A nanobody against the PetE protein of Bradyrhizobium

The target, PetE from Bradyrhizobium, had this sequence: MKLSLFFLASATTLGLCCDPVSAKTVSISIMSGPFRFEPQSVDANPGDTITWTNTTNTQHTISPDQDGAFPEKDPIESKETYSITVPANVGPLPYHCNFHPMNATINVVKP

The starting nanobody had this one: EVQLVESGGGLVQAGGSLRLSCVASGITISNRAVAWYRQPPGNERDWVATIKGDLTWYADSVKGRFTVSRDNAKNTLYLQMNSLEPEDTATYYCWDYKKDIWGQGTLVTVSS

Computed backbone of the complex, before any changes:
Amino acid sequence: MKLSLFFLASATTLGLCCDPVSAKTVSISIMSGPFRFEPQSVDANPGDTITWTNTTNTQHTISPDQDGAFPEKDPIESKETYSITVPANVGPLPYHCNFHPMNATINVVKP
Amino acid sequence: EVQLVESGGGLVQAGGSLRLSCVASGITISNRAVAWYRQPPGNERDWVATIKGDLTWYADSVKGRFTVSRDNAKNTLYLQMNSLEPEDTATYYCWDYKKDIWGQGTLVTVSS
Repeated sequence: MKLSLFFLASATTLGLCCDPVSAKTVSISIMSGPFRFEPQSVDANPGDTITWTNTTNTQHTISPDQDGAFPEKDPIESKETYSITVPANVGPLPYHCNFHPMNATINVVKP
Repeated sequence: EVQLVESGGGLVQAGGSLRLSCVASGITISNRAVAWYRQPPGNERDWVATIKGDLTWYADSVKGRFTVSRDNAKNTLYLQMNSLEPEDTATYYCWDYKKDIWGQGTLVTVSS
């Protein structure tokens, strides 16, 4: 009786690695030579995580072109990361850096 | 129709001070990010400072020496440059992100 209950509980935990609702992380790098977001265009689903990594030796911002479209971060220092949750509204989310002439887009698409 | 016009450049000795102005027309600078850039002789343009609303940011090389400010009534951006070094020699530009427009530049020469 007691042995069988302990073995069943362990198996159910391993099944969570296959979460089919597909919340995923989309990675974007801030690059130099020239300063840019790479990839410049990404597709993401509502509820996904976008993570930027500043691989350059200077600070940048990640600023939505339309104020409030997603949370704007204080400057991302060299080697820092910043993450947002992709908002529910389908459509393009263009963004830019306030310090350098660089821009990109998150395309919010239905799964 | 949108213009940015820099002024106030000149020749100054090392350790000296200079105040640059950037007069904007055709846009209102109080509601957007506006920046100072500089281009040293034979080099690319480098970011110097940005102001957006009440927030200011500076390149590491100028922190503590340069101050960016704005006069909203005059639609004018300022750069106060103190403790100038020969490495600060450059043409200084203002830049508006939203229109992606540059001024004509004002030359600052710092002699040793």

Residues are numbered sequentially along each chain, not by an antibody scheme. All structures and outcomes here were computed, and none was tested by experiment.

The site lay mostly in the target's loops, centered on the stretch from His96, at the end of a strand, to Pro101. The binder's Trp47, Thr50, Trp57 and Trp95 gathered around target Phe99, while its framework Tyr37 hydrogen-bonded to that residue's backbone. Gln59 and an acidic patch including Asp65 and Glu72 made up the target's side of the rim.

Trial 1 made the substitution Ile29Leu in the binder's CDR1, where the isoleucine had no lasting contact with the target. The variant ranked better and became the working design. Leucine made no lasting contact either, so the interface did not explain the gain.

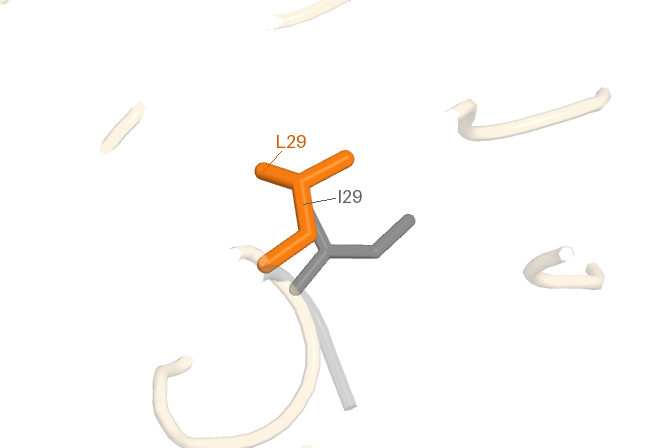
Ile29Leu, with the old side chain gray and the new one orange; target residues, blue in these close-ups, are too distant to appear. The close-ups each come from a single predicted structure, whose polar contacts are dashed; some don't hold up in repeat predictions, and the text doesn't count them.

Trial 2 tried Tyr97Trp in CDR3, replacing a tyrosine that hydrogen-bonded to target Asp65 and lay against His96. Predicted affinity increased, and the substitution was kept. Tryptophan rested on both target residues without the hydrogen bond, which suggested that this bond was dispensable and that broader contact could make up for it.

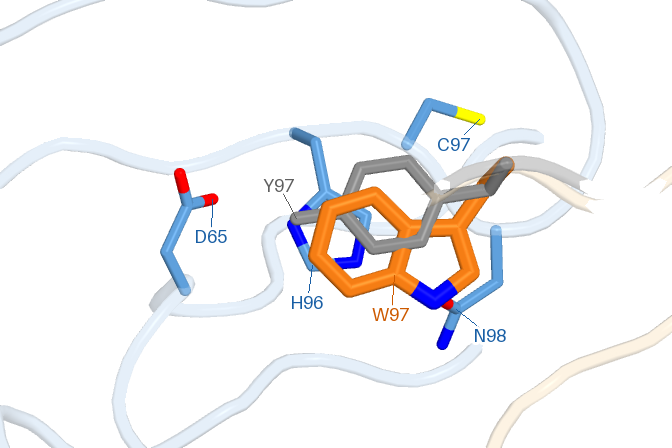
Tyr97Trp beside target Asp65, His96, Cys97 and Asn98.

Trial 3 combined Ala33Leu, Trp57Leu and Tyr58Val. The alanine had touched target Asn98, the tryptophan had covered Asp74 and Phe99, and the tyrosine's backbone had bonded to Gln59. The set was computed to be very unfavorable, and no reliable bound arrangement emerged. Crowding at Asn98 or loss of the ring over Phe99 could have been responsible, but the effects could not be separated.

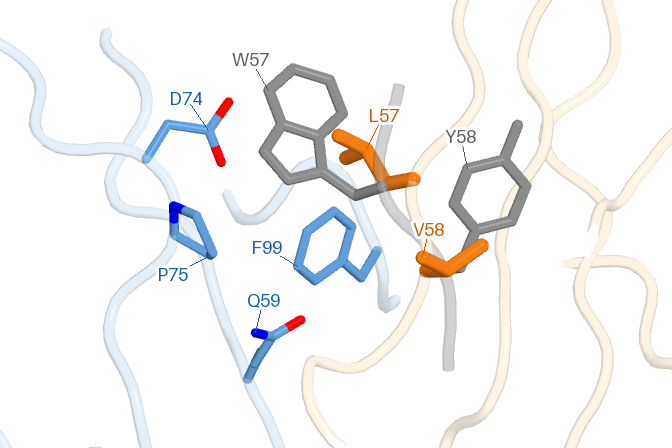
Trp57Leu and Tyr58Val with target Gln59, Asp74, Pro75 and Phe99.

Trial 4 brought together Leu55Asn, Trp57His and Trp95Leu. In CDR2, Leu55 had grazed target Asp74 and Trp57 had lain on Asp74 and Phe99; in CDR3, Trp95 had rested on His100 and Pro101. The variant ranked far worse and could not be placed on the target with confidence. Shrinking both tryptophans probably removed much of the surface that held the central loop.

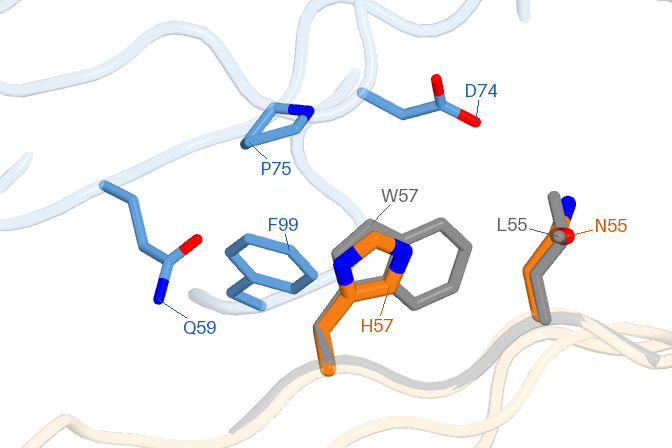
Trp57His and Leu55Asn, laid onto the earlier design's pose, near target Gln59, Asp74, Pro75 and Phe99.

Trial 5 tested Trp95Val alone, removing the ring that lay against target His100 and Pro101. Predicted binding was much weaker, again with no dependable model of the complex. Aromatic faces pack well against histidine and proline rings, and valine, although hydrophobic, was presumably too short to stand in.

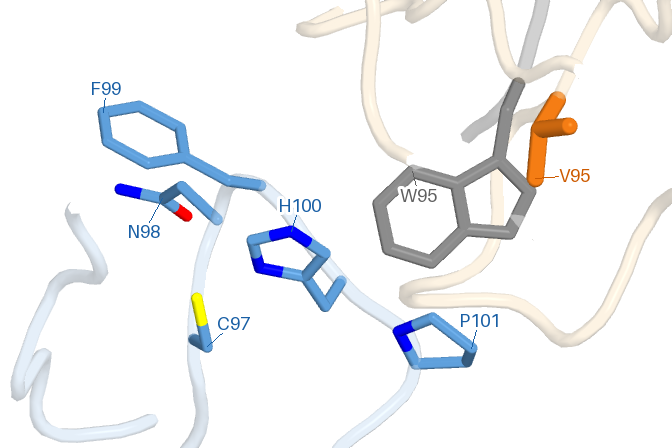
Trp95Val facing the target loop from Cys97 to Pro101.

Trial 6 introduced Ala33Thr, Ala35Asn and Trp97Phe. Ala33 had sat against target Asn98, Ala35 had only brushed it, and Trp97 had covered Asp65 and His96. Predicted affinity was essentially unchanged, and the working design stayed. Thr33 still touched Asn98, Asn35 bonded to its backbone, and Phe97 contacted only His96. Meanwhile the binder lost a hydrogen bond from Thr50 to the Asn98 backbone, along with the salt bridges from Lys52 to target Asp67 and Glu72. Gains and losses may have cancelled.

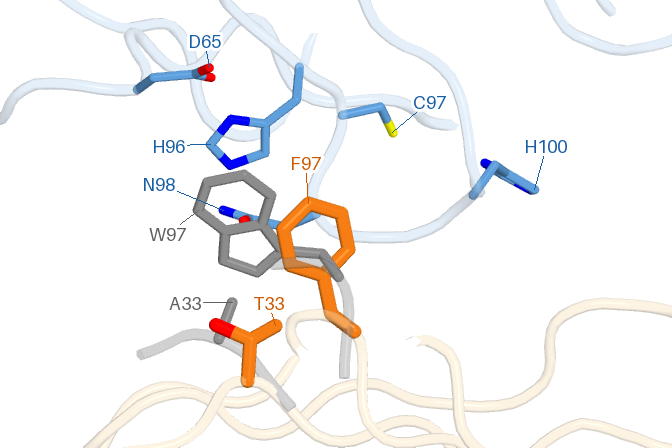
Trp97Phe and Ala33Thr with target Asp65, His96, Cys97, Asn98 and His100.

Trial 7 made the single substitution Trp97His, again replacing the side chain that spanned target Asp65 and His96. It was expected to hurt. The histidine kept contact with His96 but not Asp65, and the bond from binder Thr50 to the Asn98 backbone disappeared. The smaller ring apparently gave up contact without supplying a hydrogen bond in return.

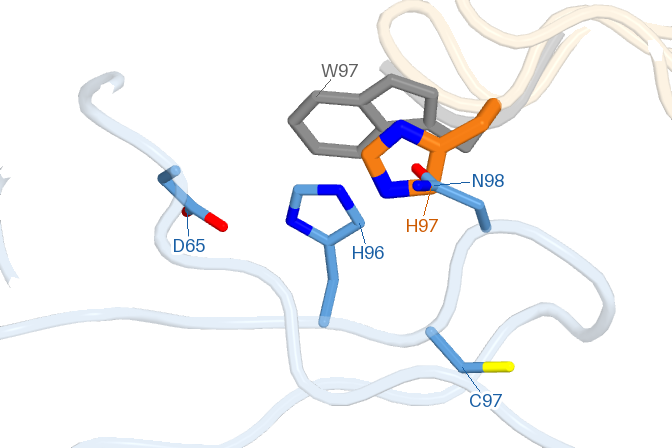
Trp97His beside target Asp65, His96, Cys97 and Asn98.

Trial 8 tried Ala35Gly in CDR1, deleting a methyl group that just reached target Asn98. The variant ranked worse. Glycine made no persistent contact, and although binder Trp57 gained a contact with target Pro75, Thr50 lost its bond to the Asn98 backbone. The methyl may have helped seat the target loop, or glycine may have loosened the binder locally.

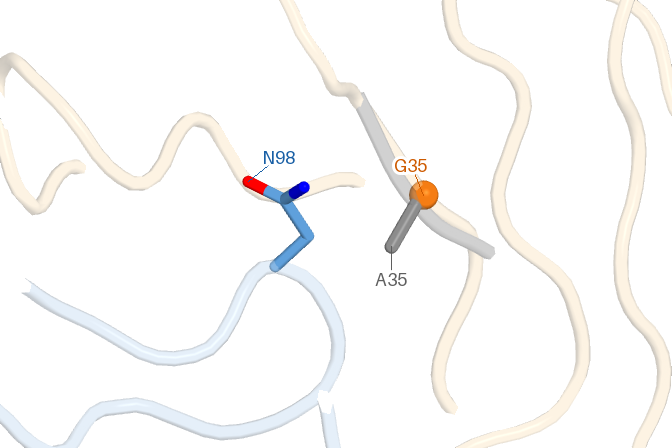
Ala35Gly near target Asn98.

Trial 9 combined Leu55Tyr, Tyr58Leu and Asp100Trp. The leucine and aspartate had been in marginal contact with target Asp74 and Pro101, respectively, and the tyrosine had bonded through its backbone to Gln59. Predicted affinity decreased sharply. Leu58 preserved the backbone bond, Tyr55 had no regular partner, and Trp100 spread over target Pro101, Met102 and Asn103. Binder Tyr37 gained contacts with His100 and Pro101, Trp57 moved from Asp74 to Pro75, and Lys52 let go of Glu72. The pattern suggested a shifted fit in which added contact brought no net benefit, though no single substitution could be blamed.

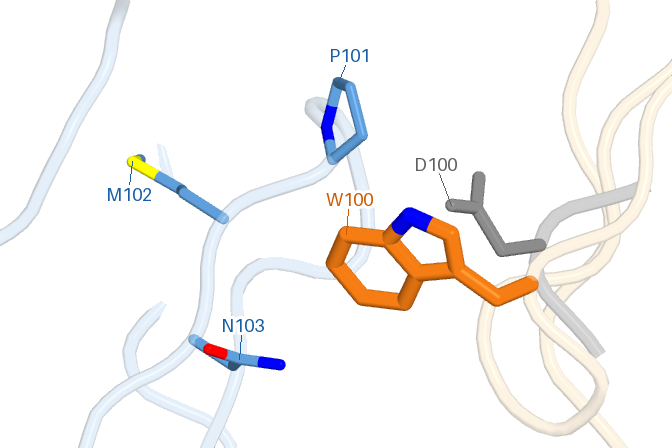
Asp100Trp with target Pro101, Met102 and Asn103.

Trial 10 joined Ala33Tyr, Lys52Asn and Leu55Lys. Ala33 had touched target Asn98, Lys52 had paired with Asp67 and Glu72, and Leu55 had skimmed Asp74. Together they were computed to be strongly unfavorable. Tyr33 hydrogen-bonded to Asn98, but neither Asn52 nor Lys55 held a target contact. The bonds from binder Thr50 to Asn98 and Tyr58 to Gln59 vanished, as did the contact of Trp97 with Asp65. The bulky tyrosine may have pushed the partners apart, or the lost charge at position 52 may have released the acidic rim.

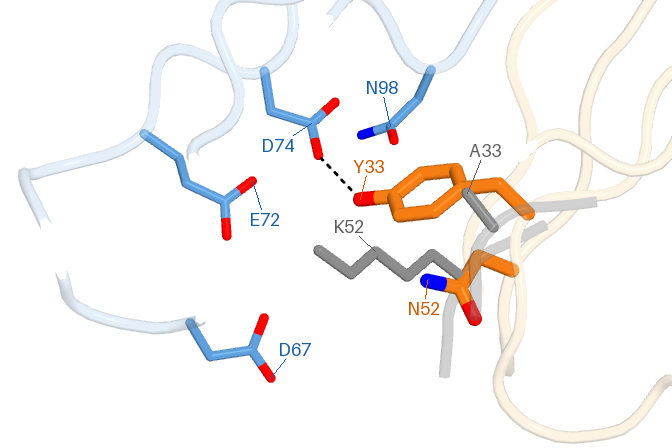
Ala33Tyr and Lys52Asn with target Asp67, Glu72, Asp74 and Asn98.

Trial 11 took Leu55Lys by itself, at the CDR2 position that lightly touched target Asp74. Predicted binding was stronger, and the variant became the working design. The lysine formed a salt bridge with Asp74, and a long, positively charged side chain plausibly suited that carboxylate better than leucine had. The same lysine had found no partner in trial 10, so its value seemed to depend on the surrounding fit.

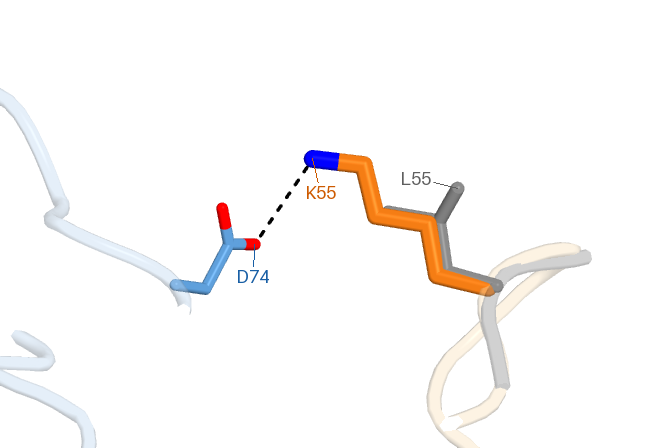
Leu55Lys next to target Asp74.

Trial 12 combined Ala33Val, Ala35Gly and Thr50Ser, all around target Asn98. Ala33 had lain against it and Ala35 at its edge, while Thr50 had bonded to its backbone and touched both Asn98 and Phe99. The combination was expected to hurt badly. Val33 still met Asn98, but Gly35 did not, and Ser50 kept the hydrogen bond and the Phe99 contact while no longer fitting against Asn98. Binder Lys52 also lost Glu72. A poorer fit around Asn98 was a likely cause, and Ala35Gly had already ranked worse alone.

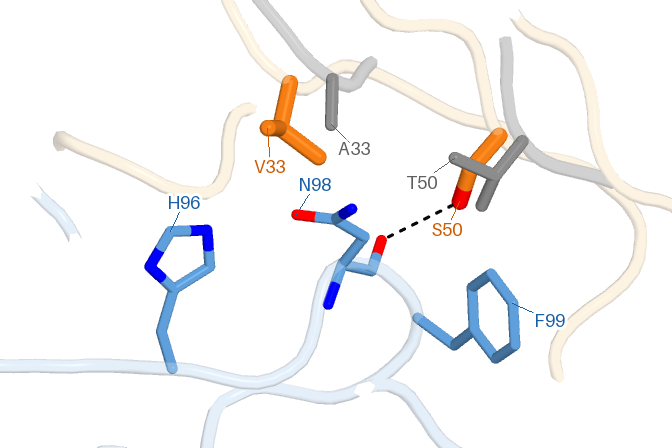
Thr50Ser and Ala33Val with target His96, Asn98 and Phe99.

Trial 13 made Asn31Gly, Trp97Gln and Asp100Asn. Asn31 had no regular target contact, Trp97 had covered target Asp65 and His96, and Asp100 had grazed Pro101. Predicted affinity increased, and all three were carried forward. Gln97 both touched and hydrogen-bonded to His96, whereas Gly31 and Asn100 made no new contacts. Binder Trp95 extended to Asn98, and the Lys52 bridge to Glu72 was lost. The new hydrogen bond may have helped, as may removing a negative charge near a partly acidic site, but no substitution could be credited individually.

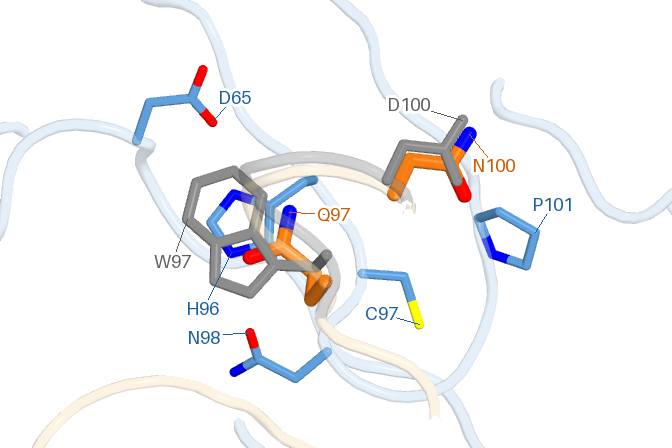
Trp97Gln and Asp100Asn with target Asp65, His96, Cys97, Asn98 and Pro101.

Trial 14 tested Trp57Phe, changing the ring that lay on target Asp74 and Phe99. The variant ranked about the same and was not adopted. Phenylalanine kept those contacts, although binder Trp95 no longer reached Asn98. A six-membered aromatic ring appeared to be enough here.

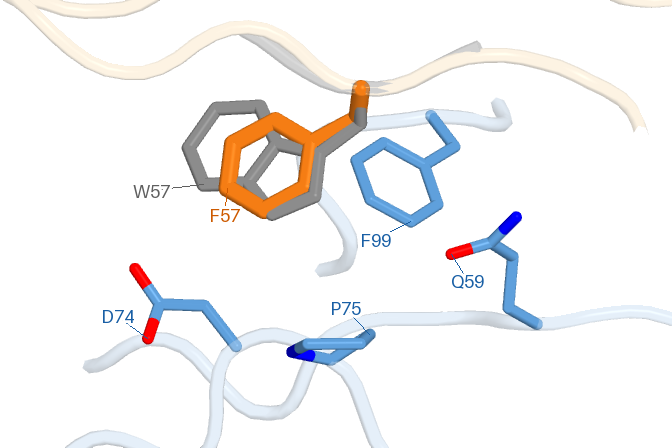
Trp57Phe with target Gln59, Asp74, Pro75 and Phe99.

Trial 15 tried Trp95Ser, where the tryptophan now touched target Asn98, Phe99, His100 and Pro101. The substitution was computed to be highly unfavorable. Serine held on to none of them, and binder Gln97 lost its grip on His96, with only a new contact between Tyr37 and Phe99 in exchange. As with valine, a small side chain seemed unable to support the target loop.

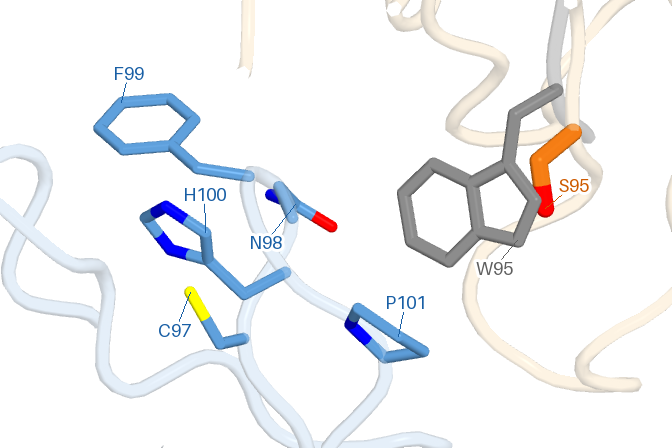
Trp95Ser facing the target loop from Cys97 to Pro101.

Trial 16 made Thr50Met in CDR2, replacing the threonine that bonded to the backbone of target Asn98 and fitted against Asn98 and Phe99. Predicted affinity fell steeply, and no trustworthy complex was obtained. Methionine lacked the hydroxyl and was probably too long for this enclosed position.

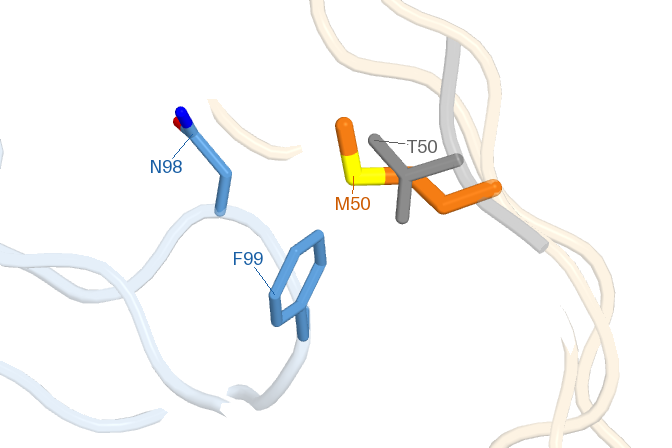
Thr50Met beside target Asn98 and Phe99.

Trial 17 tried Tyr58Asp, at the residue whose backbone bonded to target Gln59. The change was computed to be roughly neutral and was not kept. Aspartate made the same bond, consistent with an interaction that asked little of the side chain.

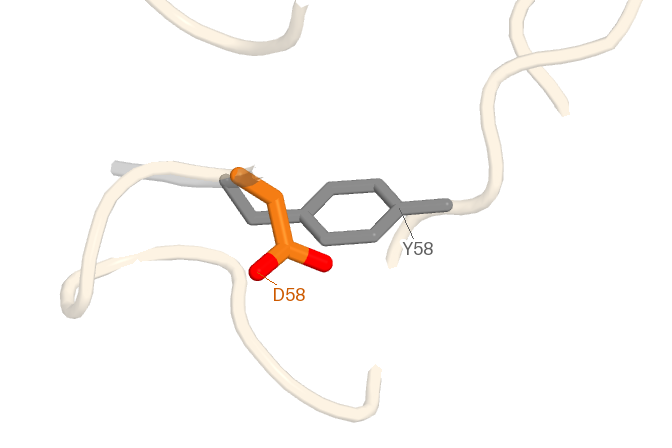
Tyr58Asp, with no target residue near enough to be drawn.

The best design was the one from trial 13, carrying Ile29Leu, Asn31Gly, Leu55Lys, Tyr97Gln and Asp100Asn relative to the start. It ranked far better than the starting nanobody, and its interface was predicted with confidence.

Its sequence was: EVQLVESGGGLVQAGGSLRLSCVASGITLSGRAVAWYRQPPGNERDWVATIKGDKTWYADSVKGRFTVSRDNAKNTLYLQMNSLEPEDTATYYCWDQKKNIWGQGTLVTVSS

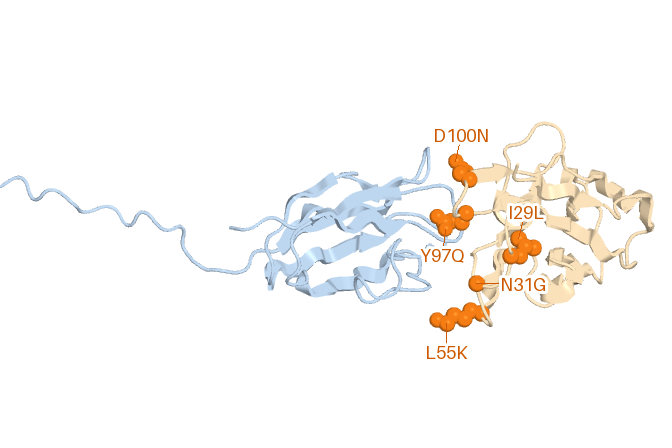
The final complex, with the target pale blue, the binder pale orange and the side chains that differ from the start as orange spheres.

Overall, the predictions favored a binder that closely enclosed the target loop from Asn98 to Pro101. They called for a large aromatic side chain at binder position 95, where only tryptophan served, and accepted tryptophan or phenylalanine at 57, over target Phe99. Framework Tyr37 and Trp47 also met Phe99 but were never varied. Around target Asn98, they favored compact residues: Ala33, Ala35 and Thr50, the last offering a hydroxyl to the target backbone.

At the rim, the predictions favored lysine at binder position 55, opposite target Asp74. Position 97 did well with broad packing from tryptophan or, alongside other changes, a glutamine bonded to target His96. Position 58 contributed through its backbone, and the bridge from Lys52 to target Glu72 appeared dispensable. The predictions argued against small side chains at 95, methionine at 50, glycine at 35 and histidine at 97, and, less certainly because they appeared only in combinations, against bulky residues at 33 and 100.